The binder covers an exposed strand near the N-terminus of its target and the face of a neighboring helix. The target is a STAS/SEC14 domain-containing protein from Sphingobium phenoxybenzoativorans.

Target sequence: MTWKFSVDWDPDQLLIMVRCQGLWTMQDTEDFEAGVLNLLDLYQIKRFDMMVDLGLGLTQTAEVAARLMAVDEQFMKRGLRRRAAYSQSAMVRAQVTRLISGKEESRIFPEEETARQWLLAMRRSGVAPAELAHP

Starting binder, a 92-residue minibinder: MLKLSSTLSPGYVRVRIIAYLKDEPDKPKEEDLDVPSGDTIAEAIRLLLPGKRVVRMSFEVSDDGDYRIVVLDVKYENGKTWRYEIVEERLR

Folding the sequences together gives this model.
């Protein structure tokens, strides 16, 4: 029995932590999407950040990578603000960099702490979006 | 053998749910549920948690070809963490 992914929701930080292992099938990818969307529905989550631990992940097939891009579009529609992934694997980082090219809401880092600090910094610089600002 | 088995509805799969407090794992509760195939994780989550005051939730999916297992950890407002093991046997 080999685990494929885990999802952890932290409502205090409005953060979904995702951990991935190995090579995913299309079924794994669809289960991941369904699980996260159901979590968003269950708690009526309207806005959230995401961290993605890719330390045990592998570069994915082109089919799975393309499906994950469609999954990201769904998460953006449902309130995903920023996504910070991390992996010490240069190969994994190279694949992710190509996939997120031109998307300023997503970044890939070598380490968890750097990813976490980036999300926190983006929240501080975003203190005055129109919804949260007052005159 | 003459023992009757329950019949699955078309388009459904049977999952076994094993639920226990993480600090009392020797007192599990077990039940079977029939859920729509192809969406078993989402349906199991929806059936287990309605109306509950949950502070935190995580889930992990595992697969070995014969079984697909979801481990769902749920922390409630009373500070207790329940673990639900949702086991789907693959049909052959």
């Amino acid at each position: 029995m080999t685990w494929k992914f885990s999802v952890d929701w932290d409502p205090d930080q409005l953060l979904i932590m995702v951990r991935c292992q190995g090579l995913w099938t299309m079924q794994d990818t669809e289960d991941f999407e369904a699980g996260v969307l159901n979590l968003l529905d269950l708690y009526q989550i309207k806005r959230f950040d995401m961290m993605v631990d890719l330390g045990l992940g592998l570069t994915q097939t082109a089919e799975v990578a393309a499906r994950l891009m469609a999954v990201d579009e769904q998460f953006m529609k449902r309130g995903l603000r920023r996504r910070a992934a991390y992996s010490q694997s240069a190969m994994v980082r190279a694949q992710v960099t190509r996939l997120i090219s031109g998307k300023e809401e997503s970044r890939i880092f070598p380490e968890e702490e750097t990813a976490r600090q980036w999300l926190l910094a983006m929240r501080r610089s975003g203190v005055a979006p129109a919804e949260l600002a007052h005159p | 053998m003459l023992k009757l088995s329950s019949t699955l509805s078309p388009g459904y799969v049977r999952v076994r749910i094993i639920a226990y407090l993480k600090d009392e794992p020797d007192k599990p509760k077990e039940e079977d549920l029939d859920v729509p195939s192809g969406d078993t994780i989402a349906e199991a989550i929806r059936l287990l948690l309605p109306g509950k005051r949950v502070v935190r939730m995580s889930f992990e999916v595992s697969d070995d070809g014969d079984y697909r297992i979801v481990v769902l950890d749920v922390k409630y407002e009373n500070g207790k963490t329940w673990r639900y093991e949702i086991v789907e046997e693959r049909l052959r």

All structures and binding effects here are computed estimates that only experiments could confirm. Each design makes a few swaps in the reference, meaning the best binder so far, which is initially the starting sequence. Swaps always refer to binder residues.

## Design 1

Both swaps in F59T/S62G lie on the binder's third strand. F59 rests against target F5, V7 and G35, while S62 touches target M1 and W3. What do smaller side chains do here?

Prediction: The design is predicted to bind worse, and the reference stays. No reliable bound arrangement emerges. Losing the ring from a hydrophobic patch is a plausible cause, though neither swap is tested alone.

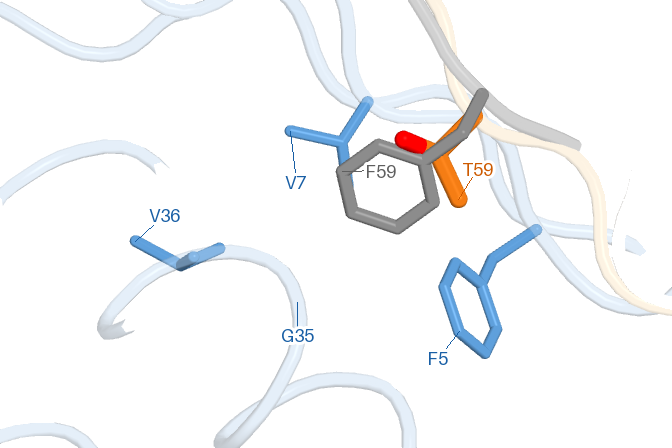
F59T beside target F5, V7, G35 and V36, with the old side chain gray, the new one orange and target residues blue. The close-ups each come from a single predicted structure, whose polar contacts are dashed; the text follows the consensus of the predictions, so the two can differ.

## Design 2

Loop residue L49 touches target L42. On the third strand, V61 contacts target F5 and forms backbone hydrogen bonds with K4 and F5. How does L49I/V61W fare?

Prediction: It underperforms in silico and is set aside. The binder's placement is uncertain, so one can only infer that tryptophan may crowd the paired strands.

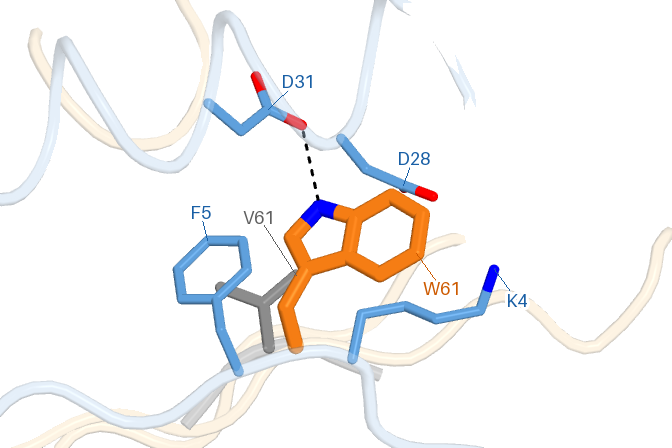
V61W with target K4, F5, D28 and D31.

## Design 3

I45, on the binder's helix, grazes target N38 and L42, and loop residue L91 has no lasting target contact. What follows from I45Q/L91R?

Prediction: The pair is predicted to boost binding and is carried forward. Q45 settles against target N38, plausibly because one polar amide suits another. R91 finds no steady partner, and binder D64 and I69 lose touch with target M1.

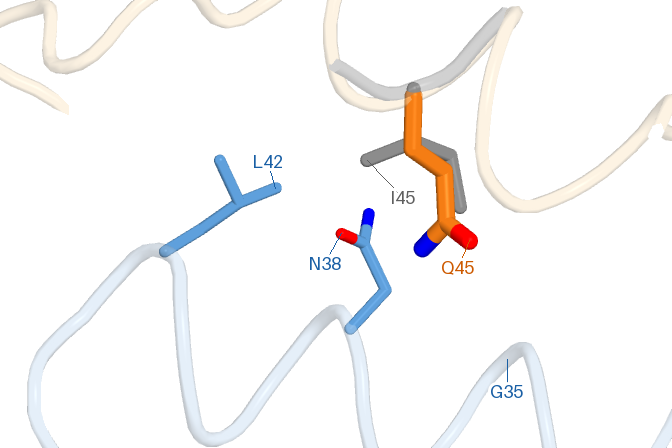
I45Q with target G35, N38 and L42.

## Design 4

A42E/F59R/D63H puts charges at helix residue A42, which touches target N38, and at F59 in the hydrophobic patch. Binder D63 has a backbone bond to target T2 and sits near the like-charged D28. How does the complex respond?

Prediction: The modelled interaction gets much weaker, with no dependable docking, so the reference holds. Burying arginine among target F5, V7 and G35 is probably costly, although the other swaps may contribute.

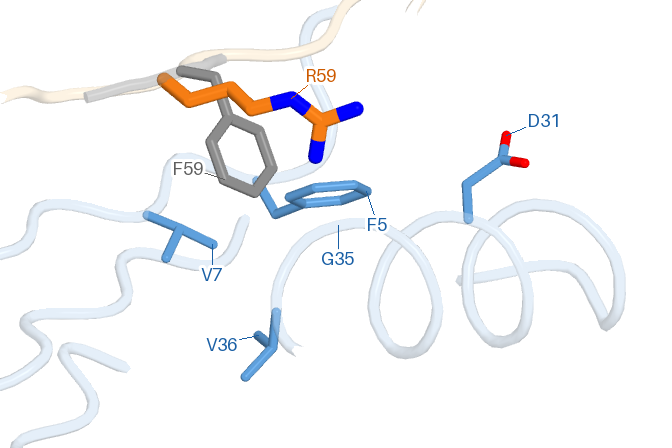
F59R with target F5, V7, D31, G35 and V36.

## Design 5

K29E/A42L/F59T changes a second-strand lysine with no steady target contact, the alanine against target N38, and the ring against target F5, V7 and G35. Which way does binding move?

Prediction: These swaps are predicted to diminish binding and are dropped. T59 keeps the backbone bond to target V7 but loses the ring's contacts, which suggests that strand pairing needs side-chain support. L42 only brushes target A34 and N38. Binder R56 loses its salt bridge to target D8, and M57 its contact with target Y43.

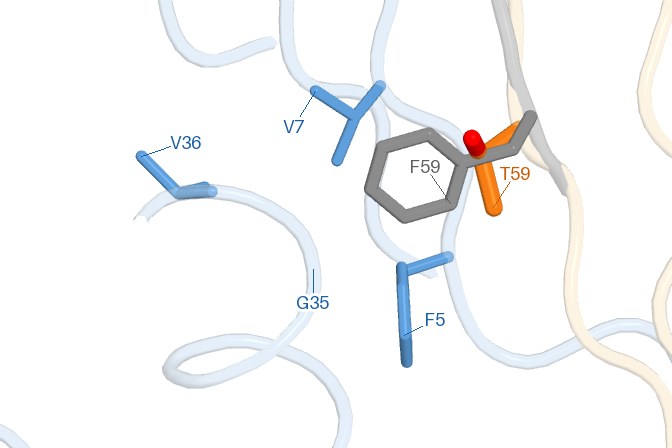
F59T with target F5, V7, G35 and V36.

## Design 6

On the third strand, M57 lies against target L39 and Y43 and bonds to the W9 backbone. S62 touches target W3, and D64 has no steady partner. What does M57Q/S62G/D64E do?

Prediction: It is predicted to stabilize the complex and becomes the reference. Q57 keeps methionine's contacts and adds a hydrogen bond to target Y43, so a long side chain with a polar tip may suit this spot. G62 lightly skims target M1 through K4, and E64 just reaches M1. The credit cannot be divided among the swaps.

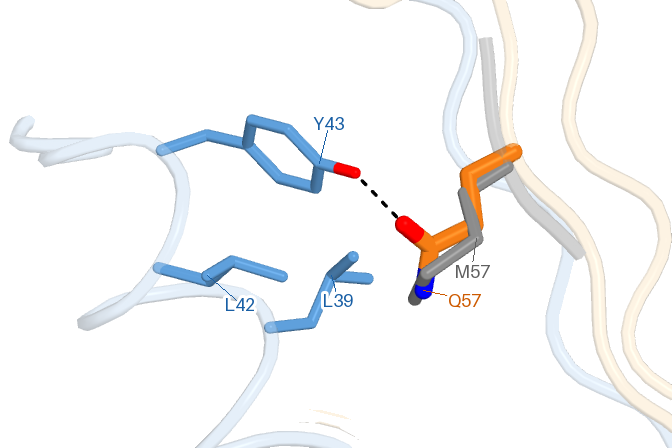
M57Q with target L39, L42 and Y43.

## Design 7

Binder E60 touches target M1, W3 and S6, and D63 bonds to the T2 backbone near D28. On the fourth strand, R68 forms salt bridges with target D28 and D31. What is expected of E60Q/D63Y/R68E?

Prediction: It is predicted to bind far worse and is not kept. Q60 preserves the old contacts, and Y63 even gains contact with target K4 and a hydrogen bond to D28. E68, however, loses the salt bridges and puts a negative charge near target D31, the likeliest source of the decline.

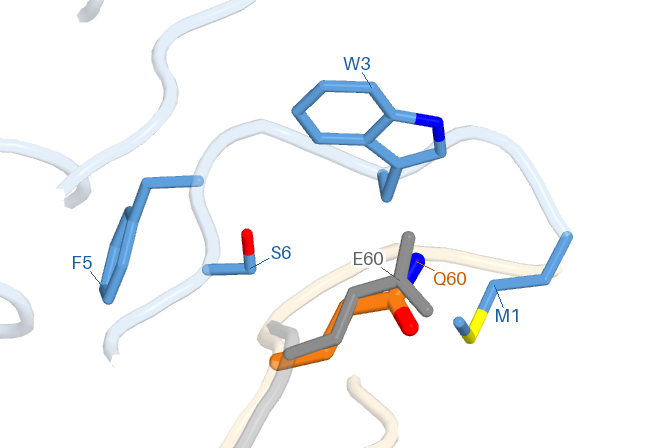
E60Q with target M1, W3, F5 and S6.

## Design 8

L49M/R56Y/R68I alters the leucine against target L42 and two arginines. Third-strand R56 forms salt bridges with target D8 and D10, and R68 with D28 and D31. How do uncharged replacements perform?

Prediction: The design underperforms badly in silico, leaving the reference in place. It has no trustworthy bound position. Neither tyrosine nor isoleucine can offset an aspartate's charge, which may explain the result.

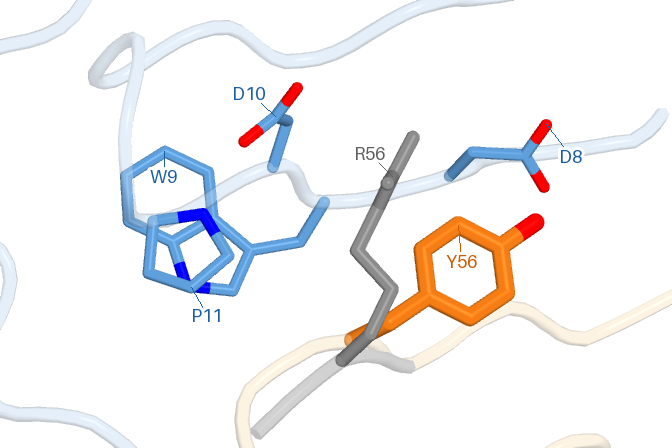
R56Y with target D8, W9, D10 and P11.

## Design 9

Along the third strand, F59 contacts target V7 and G35, V61 contacts F5, and G62 passes close to target M1 through K4. What happens with the hydrophobic set F59M/V61L/G62I?

Prediction: It is predicted to destabilize the complex severely and is discarded. With no credible docked structure, the cause is unclear, but extra bulk at 61 or 62 could disturb the strand pairing.

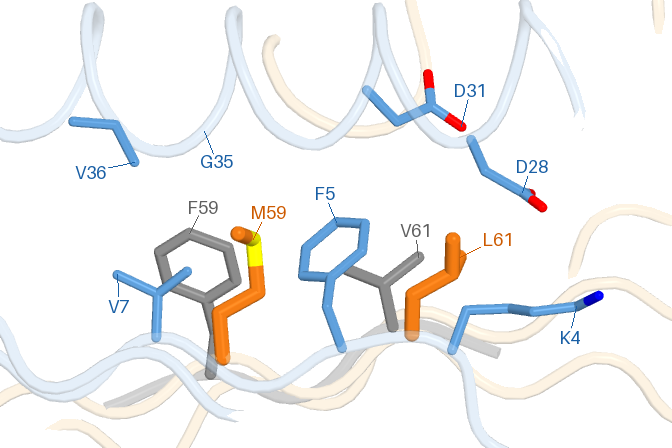
V61L and F59M with target K4, F5, V7, D28, D31, G35 and V36.

## Design 10

D39K/L49M/F59M combines methionine at 59 with two loop swaps. Binder D39 grazes target A34, L49 touches target L42, and F59 meets V7 and G35. Does binding shift?

Prediction: Predicted binding is about unchanged, and the reference stays. M59 keeps the ring's contacts, while K39 and M49 have no steady ones and binder R56 loses its bridge to target D8. Methionine seems an adequate hydrophobic substitute, which points to V61L or G62I as the trouble in design 9.

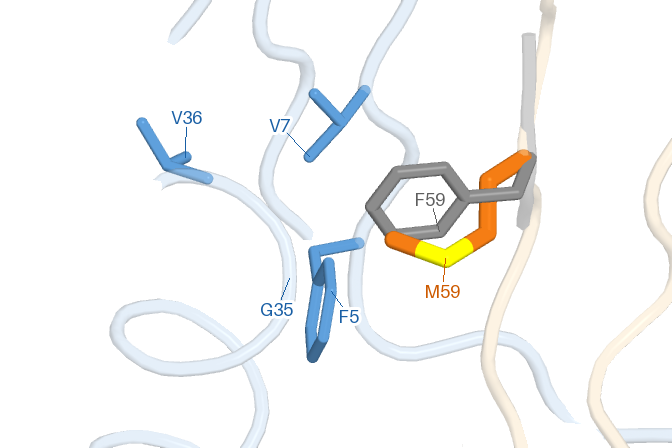
F59M with target F5, V7, G35 and V36.

## Design 11

Binder A19 and E31, on the first and second strands, have no lasting target contact, while third-strand S58 touches target D8. What comes of A19K/E31F/S58N?

Prediction: The modelled interaction gets stronger, and all three swaps carry forward. N58 adds a hydrogen bond to target D8, which may help, while K19 and F31 make no steady contact. The backbone of binder A42 gains a bond to target N38, and R56 trades its bond to the target W9 backbone for closer contact with D8.

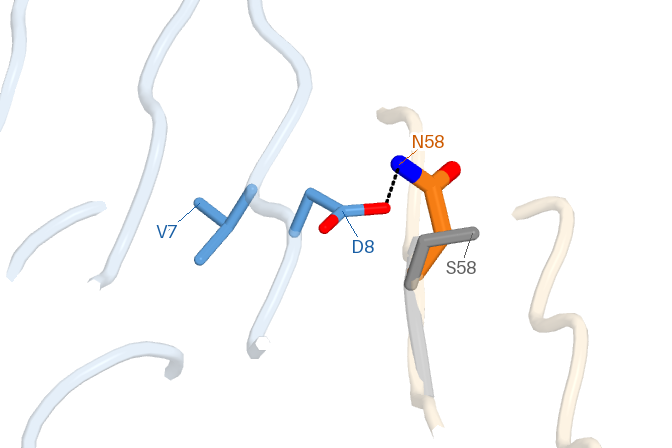
S58N with target V7 and D8.

## Design 12

In E43N/I69V/E88M, only fourth-strand I69 has a steady partner, target M1. Binder E43 on the helix and E88 on the fifth strand have none. Do these swaps matter?

Prediction: The design outperforms the reference in silico and replaces it. V69 still touches target M1, N43 and M88 remain unengaged, and binder D39 settles against target A34. These small contact changes do not readily explain the gain.

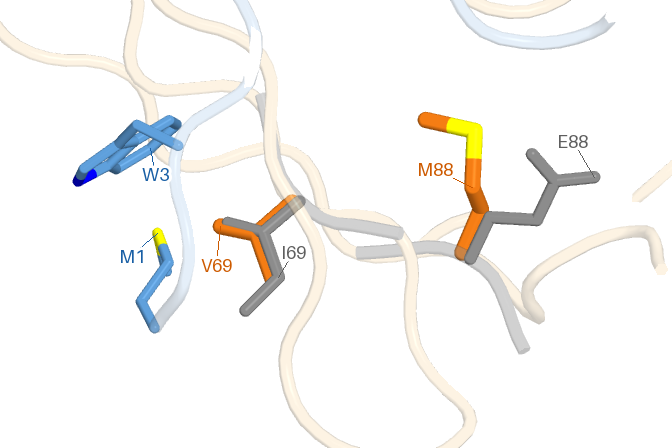
I69V and E88M with target M1 and W3.

## Design 13

Binder N58 hydrogen-bonds to target D8, E60 lies against W3 and S6, and fourth-strand Y76 has no steady contact. What is the effect of N58S/E60K/Y76L, which restores serine at 58?

Prediction: It is predicted to bind better and becomes the reference. S58 touches target D8 without the hydrogen bond, so that bond appears dispensable. K60 keeps the old contacts, L76 makes none, and F59 regains target F5, while binder R91 loses a salt bridge it had acquired with target D31. Lysine may suit this acidic target better than glutamate, but its effect is not isolated.

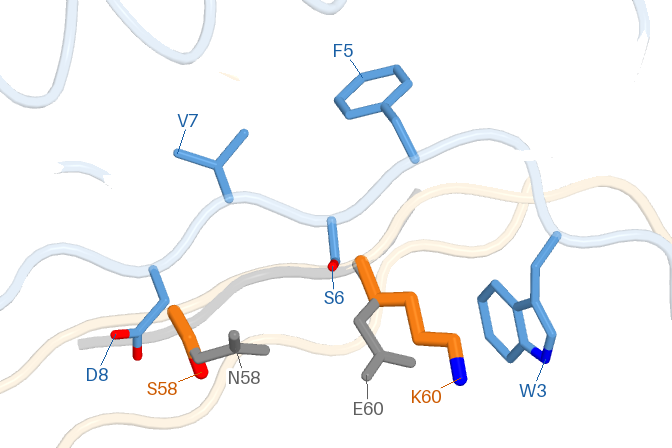
E60K and N58S with target W3, F5, S6, V7 and D8.

## Design 14

R56M/D63Q/R68V neutralizes three binder charges. R56 bridges to target D8 and D10, R68 bridges to D28 and D31, and D63 sits near the like-charged D28. What is the net result?

Prediction: The set is predicted to diminish binding sharply and is rejected. M56 merely brushes target W9 and P11, V68 has no steady contact, and Q63 keeps the backbone bond to T2. The lost salt bridges apparently outweigh any relief of repulsion, as well as new hydrogen bonds from Q45 and S58 to target N38 and D8.

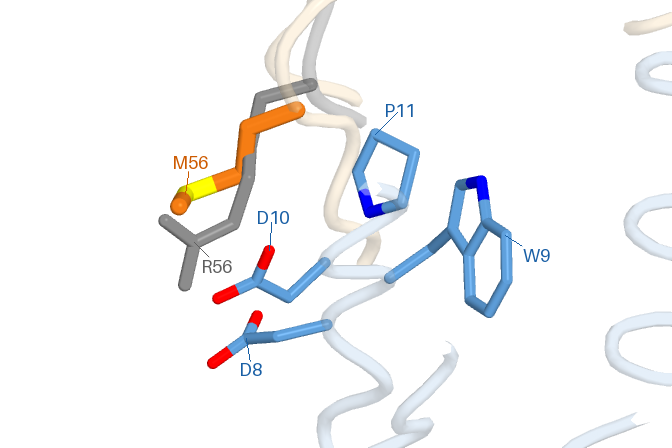
R56M with target D8, W9, D10 and P11.

## Design 15

Binder D39 touches target A34, G62 skims the target's first residues, and fourth-strand V71 rests on W3. How do the larger side chains of D39E/G62Y/V71R fare?

Prediction: The modelled interaction gets far weaker, so the reference remains. Y62 contacts target W3, but E39 and R71 lose their partners and binder V69 leaves target M1. Added bulk may unsettle this end of the interface, despite a new salt bridge between binder D63 and target K4.

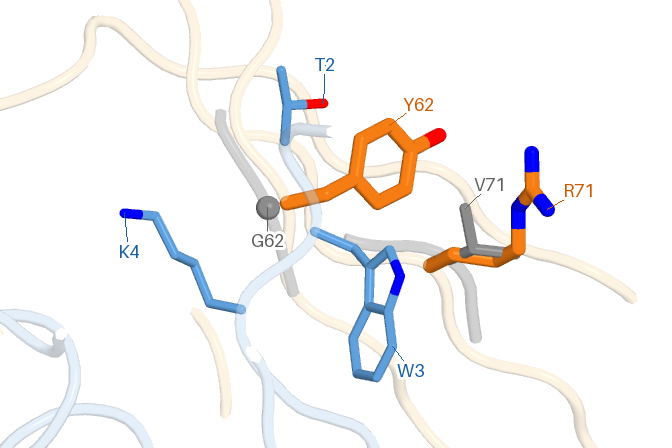
G62Y and V71R with target T2, W3 and K4.

## Design 16

Binder L49 now only grazes target L42 and Y43, V61 pairs with target K4 and F5, and V71 rests on W3. What about L49N/V61I/V71R?

Prediction: The design is predicted to bind worse and is not adopted. N49 touches target L42, I61 keeps valine's contacts, and R71 still reaches W3, but F59 loses a contact with target L39. The cause is not obvious, though larger residues at 61 or 71 may shift the fit.

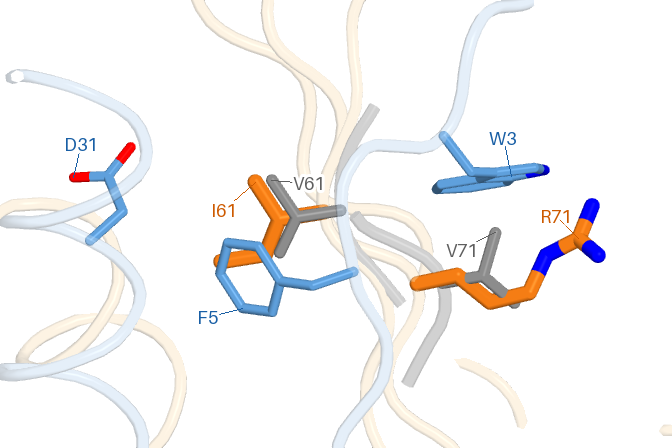
V61I and V71R with target W3, F5 and D31.

## What the target wants

The best binder overall is design 13, predicted to bind far better than the start and with a confidently modelled interface. It carries A19K/E31F/E43N/I45Q/M57Q/E60K/S62G/D64E/I69V/Y76L/E88M/L91R.

Final sequence: MLKLSSTLSPGYVRVRIIKYLKDEPDKPKEFDLDVPSGDTIANAQRLLLPGKRVVRQSFKVGDEGDYRVVVLDVKLENGKTWRYEIVMERRR

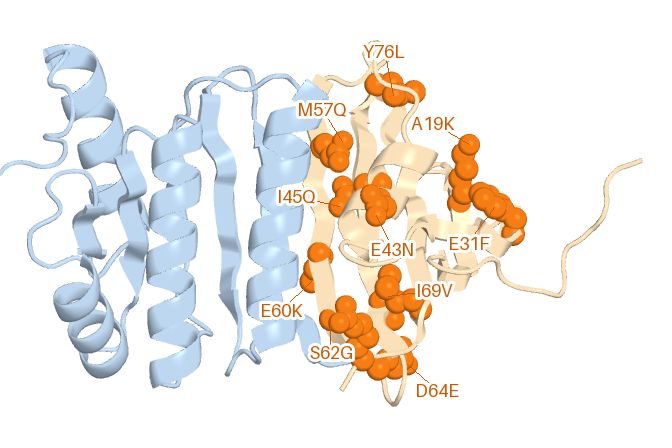
The whole final complex, with the target pale blue, the binder pale orange and side chains that differ from the start as orange spheres.

The predictions favor a binder strand that pairs with the target's exposed strand, with backbone bonds from binder positions 57, 59, 61 and 63 to target W9, V7, K4/F5 and T2. Position 59 suits a large hydrophobic side chain, phenylalanine or possibly methionine, against target F5, V7, G35 and L39. Arginines at 56 and 68 flank this core and meet the target's acidic pairs, D8/D10 and D28/D31.

Glutamine at 57 offers both contact and a hydrogen bond to target Y43. Lysine fits at 60, and the binder's helix meets target N38 through A42 and R46. Near target W3 and F5, the predictions favor compact residues: valine at 61 and 71, and glycine at 62.

Because the swaps come in groups, these preferences are inferences. The changes to avoid, all found in designs with weaker predicted binding, are threonine or arginine at 59, added bulk at 61, 62 or 71, and loss of the positive charge at 56 or 68.